Q: How does a minibinder grip a site that combines an exposed strand edge, which needs backbone hydrogen bonds, with a neighboring surface of glycines, prolines and aromatic rings? The target is acyl-coenzyme A thioesterase THEM4 from Actinomycetota.

Target sequence: MNIIQPMDKESLHAARKLRRSFHALARKVLNHNISLQKLDEITERLETIQNEIPDAELPKWWQPETGSGELRSSTYRNRSLYQGPYHLFSPDLDWKEHSGPNGEEGFKFHVTLSDLYEGPPLAVHGGYIAGLFDELLGAVQSLSKTGTGYTAKLEIKYRSLTPIDEELIFAGWILESSGRRITVRGQCSHGEKICSEATALFLKPNGK

Starting binder: GRETKIFKRGAVTATVIREFDGDEVTVTVKAERDPDDPPSDNDAANFLAVMFAANSYGVRAMFRR

Structure prediction before any mutation:
Amino acid sequence: MNIIQPMDKESLHAARKLRRSFHALARKVLNHNISLQKLDEITERLETIQNEIPDAELPKWWQPETGSGELRSSTYRNRSLYQGPYHLFSPDLDWKEHSGPNGEEGFKFHVTLSDLYEGPPLAVHGGYIAGLFDELLGAVQSLSKTGTGYTAKLEIKYRSLTPIDEELIFAGWILESSGRRITVRGQCSHGEKICSEATALFLKPNGK
Amino acid sequence: GRETKIFKRGAVTATVIREFDGDEVTVTVKAERDPDDPPSDNDAANFLAVMFAANSYGVRAMFRR
């Protein structure tokens, strides 16, 4: 029984290519005058494509059938609203290892967000920025050797607007991990400018 | 100057703090829940909703004078 989408390089590449094409369509609808007739035609073509995909549903990343450990984590990432190649609304994140200012363990990713993610004029929507920080800092806290927790606090300080259509770097690192607590720090930059900074507290369940 | 707005849903609270000094504006959004208990399904959904709404408002508040 297939319980996840294919995760080999070729399949992920094809999924990202499909997502890119979907974004191009979405931006056409967002930014161009489209007649009722054309809207109806596009809908019919999409429904035809949809009907060619079997109705059998894969289990969700959080259901027992998906398993645990790396398989569960991979399933989550591949379907994430904020990065998953199989989530058509997600952007492409270019992940890299990162060290914090004092050599702390961390991650970063590069991303360019189009006007599909616009909130204020020419700027990225604040809810989406917060989601990207949550995705980043969740990945960073998983570098803790003492387990992972749930988000108890997320604080974001916005110093400037985050431009759309520009390359951004989201970087995060572990500040402290002791007892139940994992504290992580993050920042979003555009060039040399820090647009926003984040701090999150994760709490491990009692007894862990 | 300094302005504050609070978003609340269930046990989740977010505080949006807009600070301005001349032409410089910064906005801080603090979302938190009770640290002593693991989240229920409702608490997780409430945190996501509050986080999204408060940060959406906060970034838009950088435009205000």

A: The binder pairs its third strand with target residues A152 to Y158 and lays its helix across the adjacent surface. All structures and binding effects here are computed predictions, not experimental measurements.

Q: The first round mutates the binder: M to I at position 51, F to S at position 52, V to I at position 59 and F to V at position 63. What happens?

A: These helix residues cover a stretch of target including L154, H125, G126 and P120. Computed binding goes down sharply, so the start remains the parent sequence, the best design so far. Binder S52 loses contact, I51 keeps only target L154, and I59 only P120. Thinner packing is the likely cost.

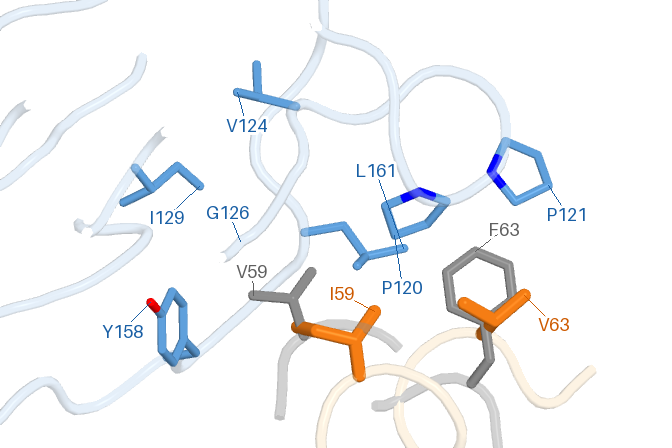
V to I at position 59 and F to V at position 63 near target P120, P121 and Y158, with old side chains gray, new ones orange and target residues blue. Throughout, dashed lines are the polar contacts of just the one model drawn; the text goes by what most predictions agree on, which may be fewer bonds.

Q: What about F to Q at position 20?

A: Binder F20, on the second strand, has no stable contact with the target. The mutation is predicted to strengthen binding and enters the parent sequence. Q20 makes no contact either, though binder D37 trades target Y150 for R180, P205 and N206. Nothing at position 20 directly explains the gain.

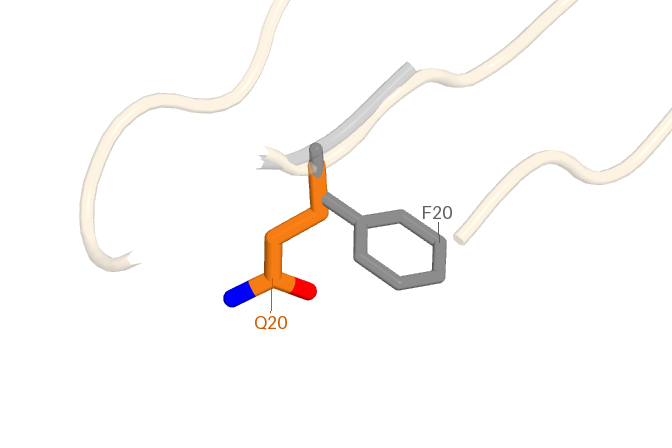
F to Q at position 20, with no target residue close enough to draw.

Q: And A to Q at position 61?

A: This helix alanine is off the interface. Computed binding holds level, and the mutation is not kept. Glutamine also finds no partner, which probably explains the indifference.

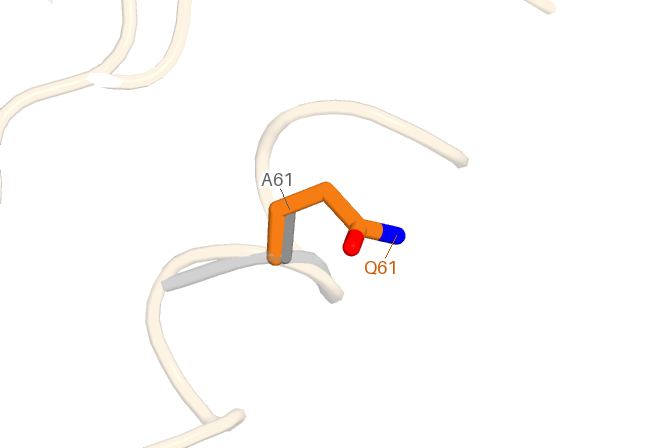
A to Q at position 61, with no target residue nearby.

Q: Next come D to A at position 37, F to M at position 52, A to F at position 61 and M to F at position 62.

A: Binder loop residue D37 forms a salt bridge with target R180, F52 lies against H125 and G127, A61 is free, and M62 spans Y158 to S160. The variant is a poorer predicted binder and is dropped. Of the new residues only M52 touches the target, at G127. Lost helix packing may contribute, but no mutation is isolated.

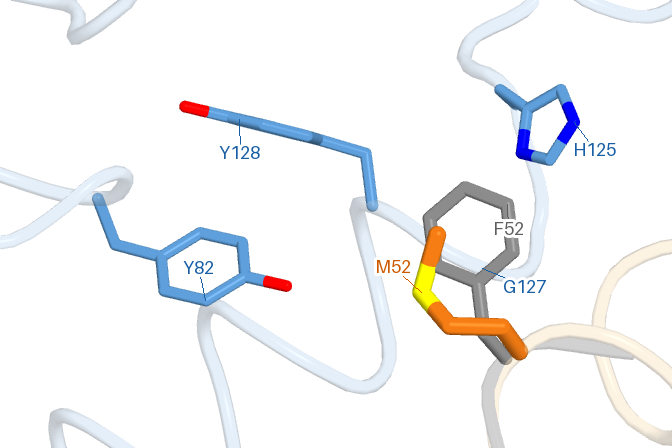
F to M at position 52 near target H125 and G127.

Q: How do P to F at position 39 and N to L at position 55 fare?

A: The loop proline rests on target Y150, while the helix asparagine meets A130 and hydrogen-bonds to Y158. The pair is predicted to weaken binding greatly, so the parent sequence stands. Binder F39 only grazes Y150. L55 reaches target G126, G127 and Y158, but its side chain cannot hydrogen-bond, a plausible part of the loss.

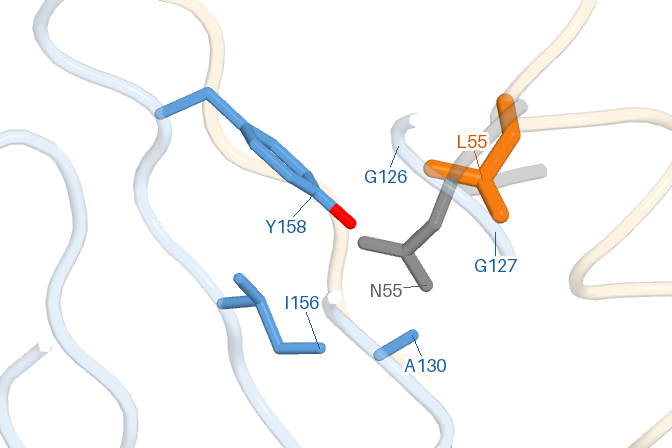
N to L at position 55 near target G126, A130 and Y158.

Q: What of V to K at position 27, K to H at position 30, F to L at position 52 and N to M at position 55?

A: Binder V27 and N55 engage target Y158, K30 touches E155, and F52 covers H125 and G127. This variant is far less likely to bind, by the model, and is set aside. It has no reliable bound structure, so the cause cannot be traced.

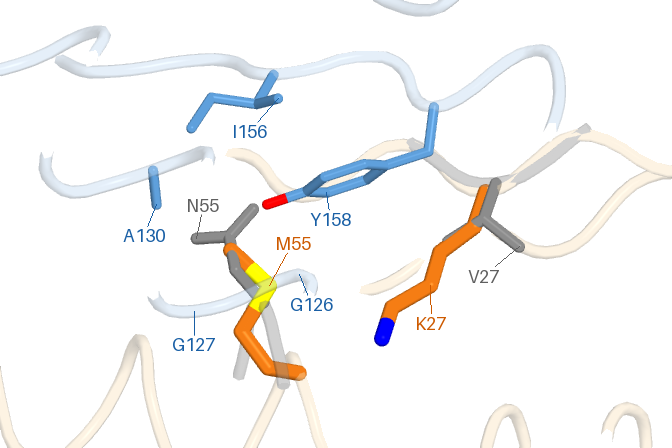
N to M at position 55 and V to K at position 27, with target A130, I156 and Y158.

Q: Does R to Y at position 60 matter?

A: The helix arginine just brushes target P120. Computed binding is about the same, and arginine stays. Tyrosine lies against target G119 and P120 and hydrogen-bonds to the G119 backbone, but these added contacts apparently bring little net benefit.

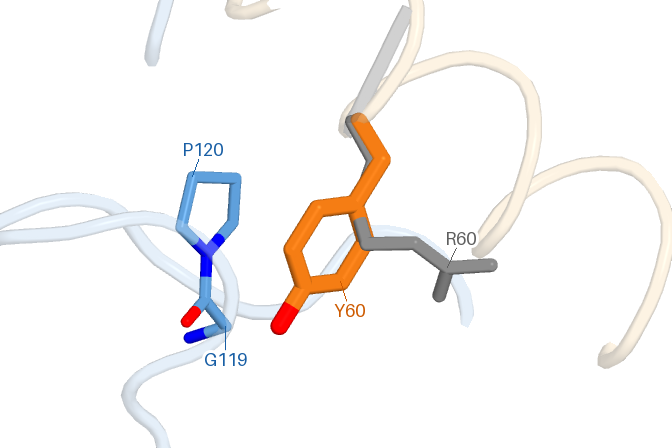
R to Y at position 60 near target G119 and P120.

Q: This round combines E to I at position 32, P to E at position 35, D to H at position 37 and N to V at position 55.

A: Binder E32 and D37 pair with the charges of target K153 and R180, P35 touches L203, and N55 bonds to Y158. Computed binding goes down steeply, and nothing is kept. Both salt bridges vanish, and valine touches target G126 and Y158 without the hydrogen bond. Every nonpolar replacement of N55 accompanies a large loss, suggesting its amide matters, though other mutations are always present.

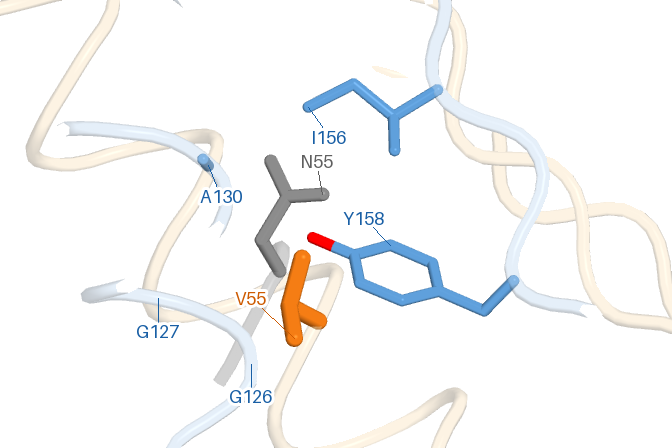
N to V at position 55 near target G126, A130 and Y158.

Q: What follows from E to Q at position 32, D to E at position 37, M to W at position 51 and M to E at position 62?

A: The two acids make those same salt bridges, binder M51 sits against target A130, D134 and L154, and M62 against Y158 to S160. The result is a much poorer predicted binder and is discarded. The bridges break, W51 shifts toward target E155 and I156, and E62 only skims L161. Tryptophan may be too bulky, and glutamate probably replaces methionine's nonpolar packing badly.

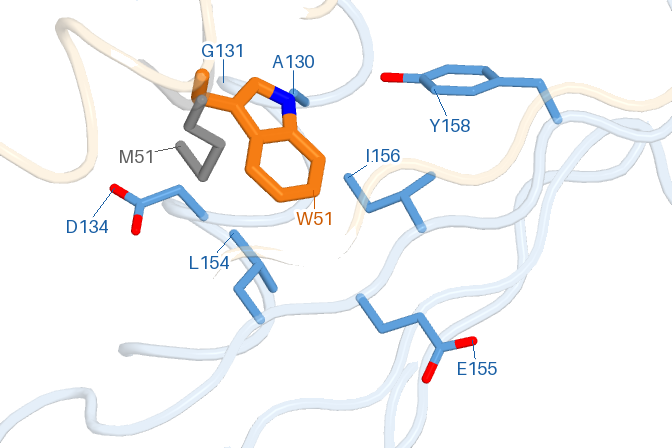
M to W at position 51 near target A130, D134 and L154.

Q: And V to Y at position 25, T to F at position 28, V to Y at position 29 and D to A at position 37?

A: Along the pairing strand, binder V25 grazes target Y158 and R159, T28 touches E155, and V29 pairs with I156 and meets Y158. In the loop, D37 holds target R180. The set is predicted to weaken binding severely and is left behind. The model cannot place this binder with confidence; perhaps three aromatic rings crowd the strand pairing.

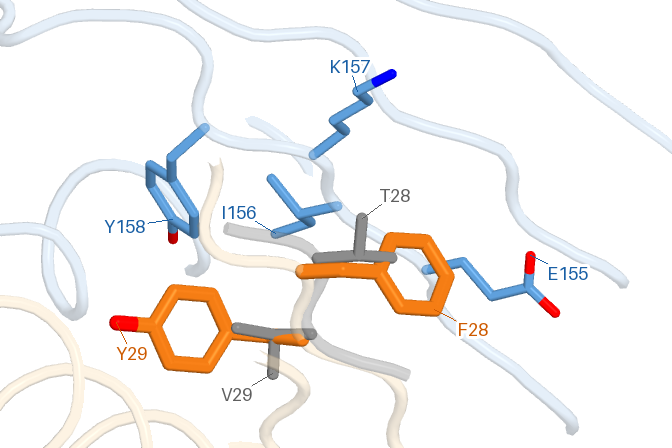
V to Y at position 29 and T to F at position 28, with target E155 to Y158.

Q: How about T to K at position 26 with K to N at position 30?

A: These strand residues touch target K157 and E155, respectively. Computed binding hardly moves, leaving the parent sequence in place. Binder K26 makes only glancing contact, while N30 meets target K153 and E155. Pairing through the backbone may make these side chains forgiving.

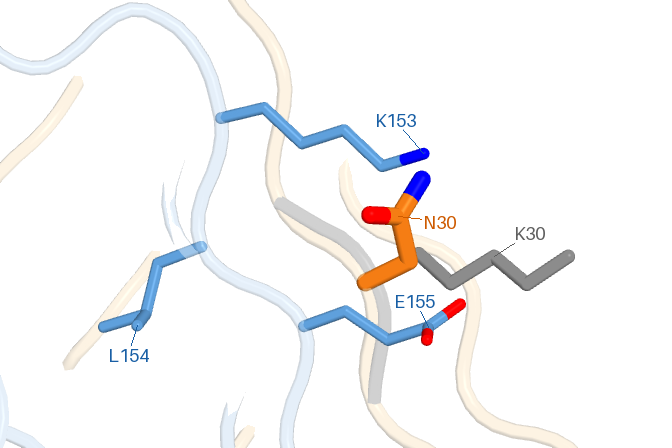
K to N at position 30 near target K153 to E155.

Q: What do A to T at position 31 and N to D at position 46 do?

A: Binder A31 pairs with the backbone of target L154, and N46, on the helix, has no lasting contact. Computed binding goes up, and both mutations join the parent sequence. T31 keeps the same bond and D46 gains no partner, so the contacts leave the improvement unexplained.

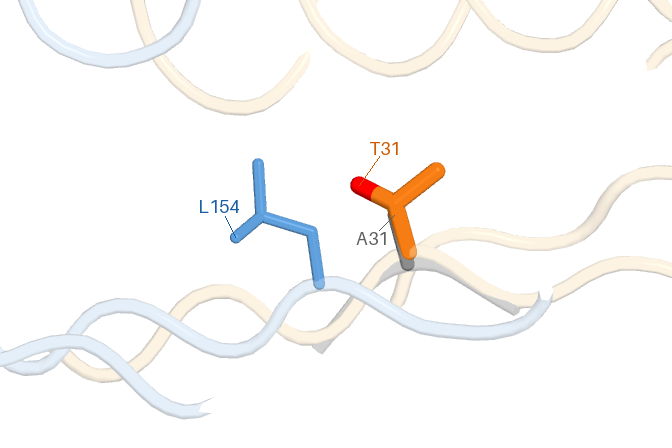
A to T at position 31 beside target L154.

Q: Now take D to A at position 37, L to F at position 48, A to Q at position 61 and F to L at position 63.

A: Binder D37 bridges to target R180, L48 hardly reaches D134, A61 is free, and F63 covers P120 and P121. The variant is more likely to bind, by the model, and becomes the parent sequence. F48 now meets target Y82, L63 keeps P120, and A37 and Q61 make no contact. The new aromatic packing may help, though credit cannot be divided, and the R180 bridge appears dispensable.

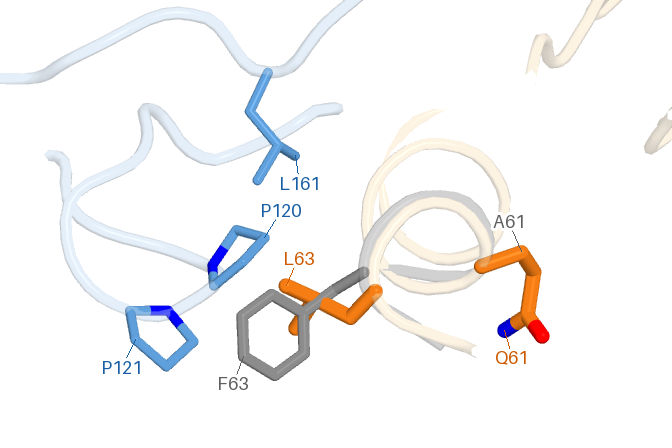
F to L at position 63 and A to Q at position 61, with target P120, P121 and L161.

Q: What about E to G at position 32?

A: This strand glutamate forms a salt bridge with target K153. Predicted binding is essentially unchanged, and glutamate stays. Glycine only brushes target A152 and K153, so this bridge seems to contribute little.

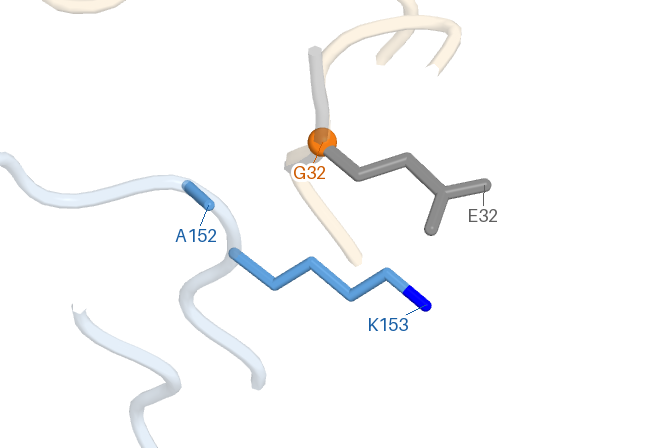
E to G at position 32 near target A152 and K153.

Q: And S to N at position 56 with V to L at position 59?

A: On the helix, S56 hydrogen-bonds to target H125, and V59 nestles against P120, G126 and Y158. The variant is a comparable predicted binder and is not adopted. Asparagine keeps the bond, and leucine keeps the packing while adding target L161. Conserved chemistry probably explains the tie.

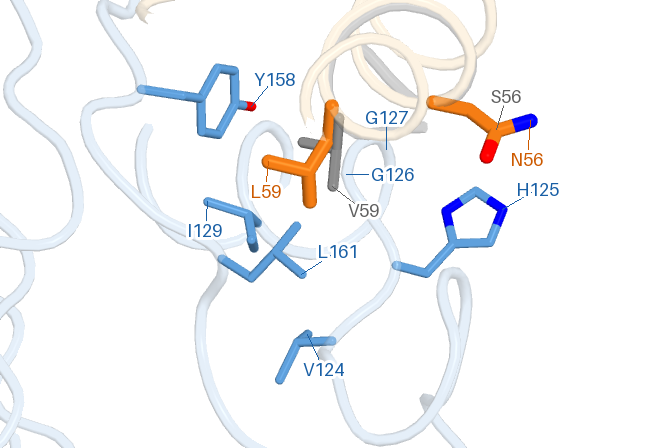
V to L at position 59 and S to N at position 56 near target H125, Y158 and L161.

Q: What does F to Y at position 48 change?

A: Binder F48 rests against target Y82. Computed binding stays roughly level, so phenylalanine remains. Tyrosine hydrogen-bonds to Y82 instead, apparently an even trade.

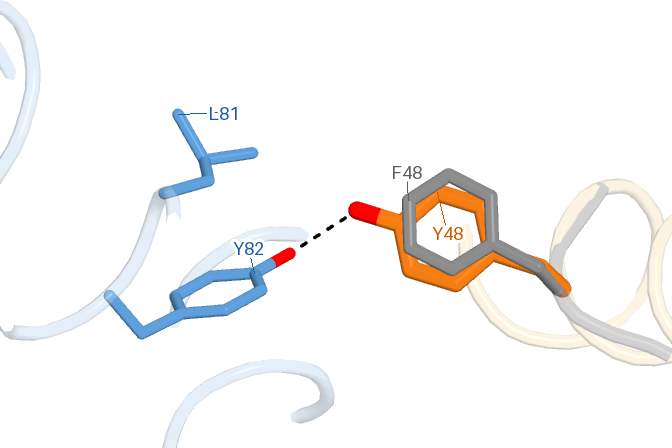
F to Y at position 48 near target L81 and Y82.

Q: Which design ranks highest overall?

A: The current parent sequence, carrying Q20, T31, A37, D46, F48, Q61 and L63. It is a far better predicted binder than the start, with a confidently modelled interface.

Final binder: GRETKIFKRGAVTATVIREQDGDEVTVTVKTERDPDAPPSDNDAADFFAVMFAANSYGVRQMLRR

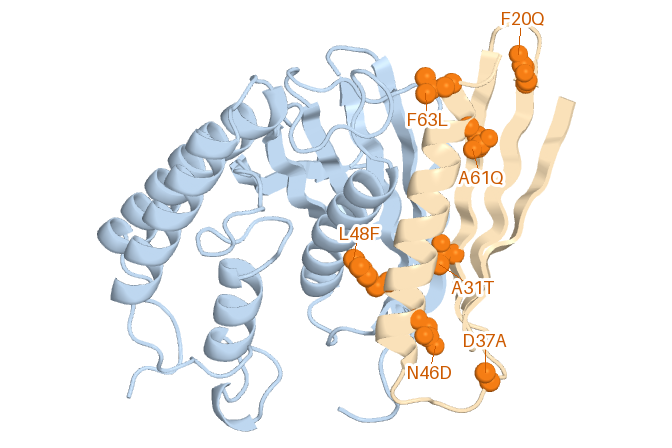
The final complex, with the target pale blue, the binder pale orange and side chains that differ from the start as orange spheres.

Q: So what does this target want from a binder?

A: The predictions favor a strand whose positions 27, 29, 31 and 33 pair with the backbone of target Y158, I156, L154 and A152. On the helix, they favor nonpolar packing from F47, M51, F52, M62 and L63, valine or leucine at 59, and an aromatic ring at 48 facing target Y82. Two helix positions suit polar side chains: asparagine at 55 for target Y158, and serine or asparagine at 56 for target H125. Binder Q20 and the T31 and D46 pair are favored for unclear reasons, while the salt bridges look optional.

The things to avoid, inferred from combined mutations, are a nonpolar residue at 55, a smaller one at 52, isoleucine or tryptophan at 51, glutamate or phenylalanine at 62, and several large rings along the pairing strand.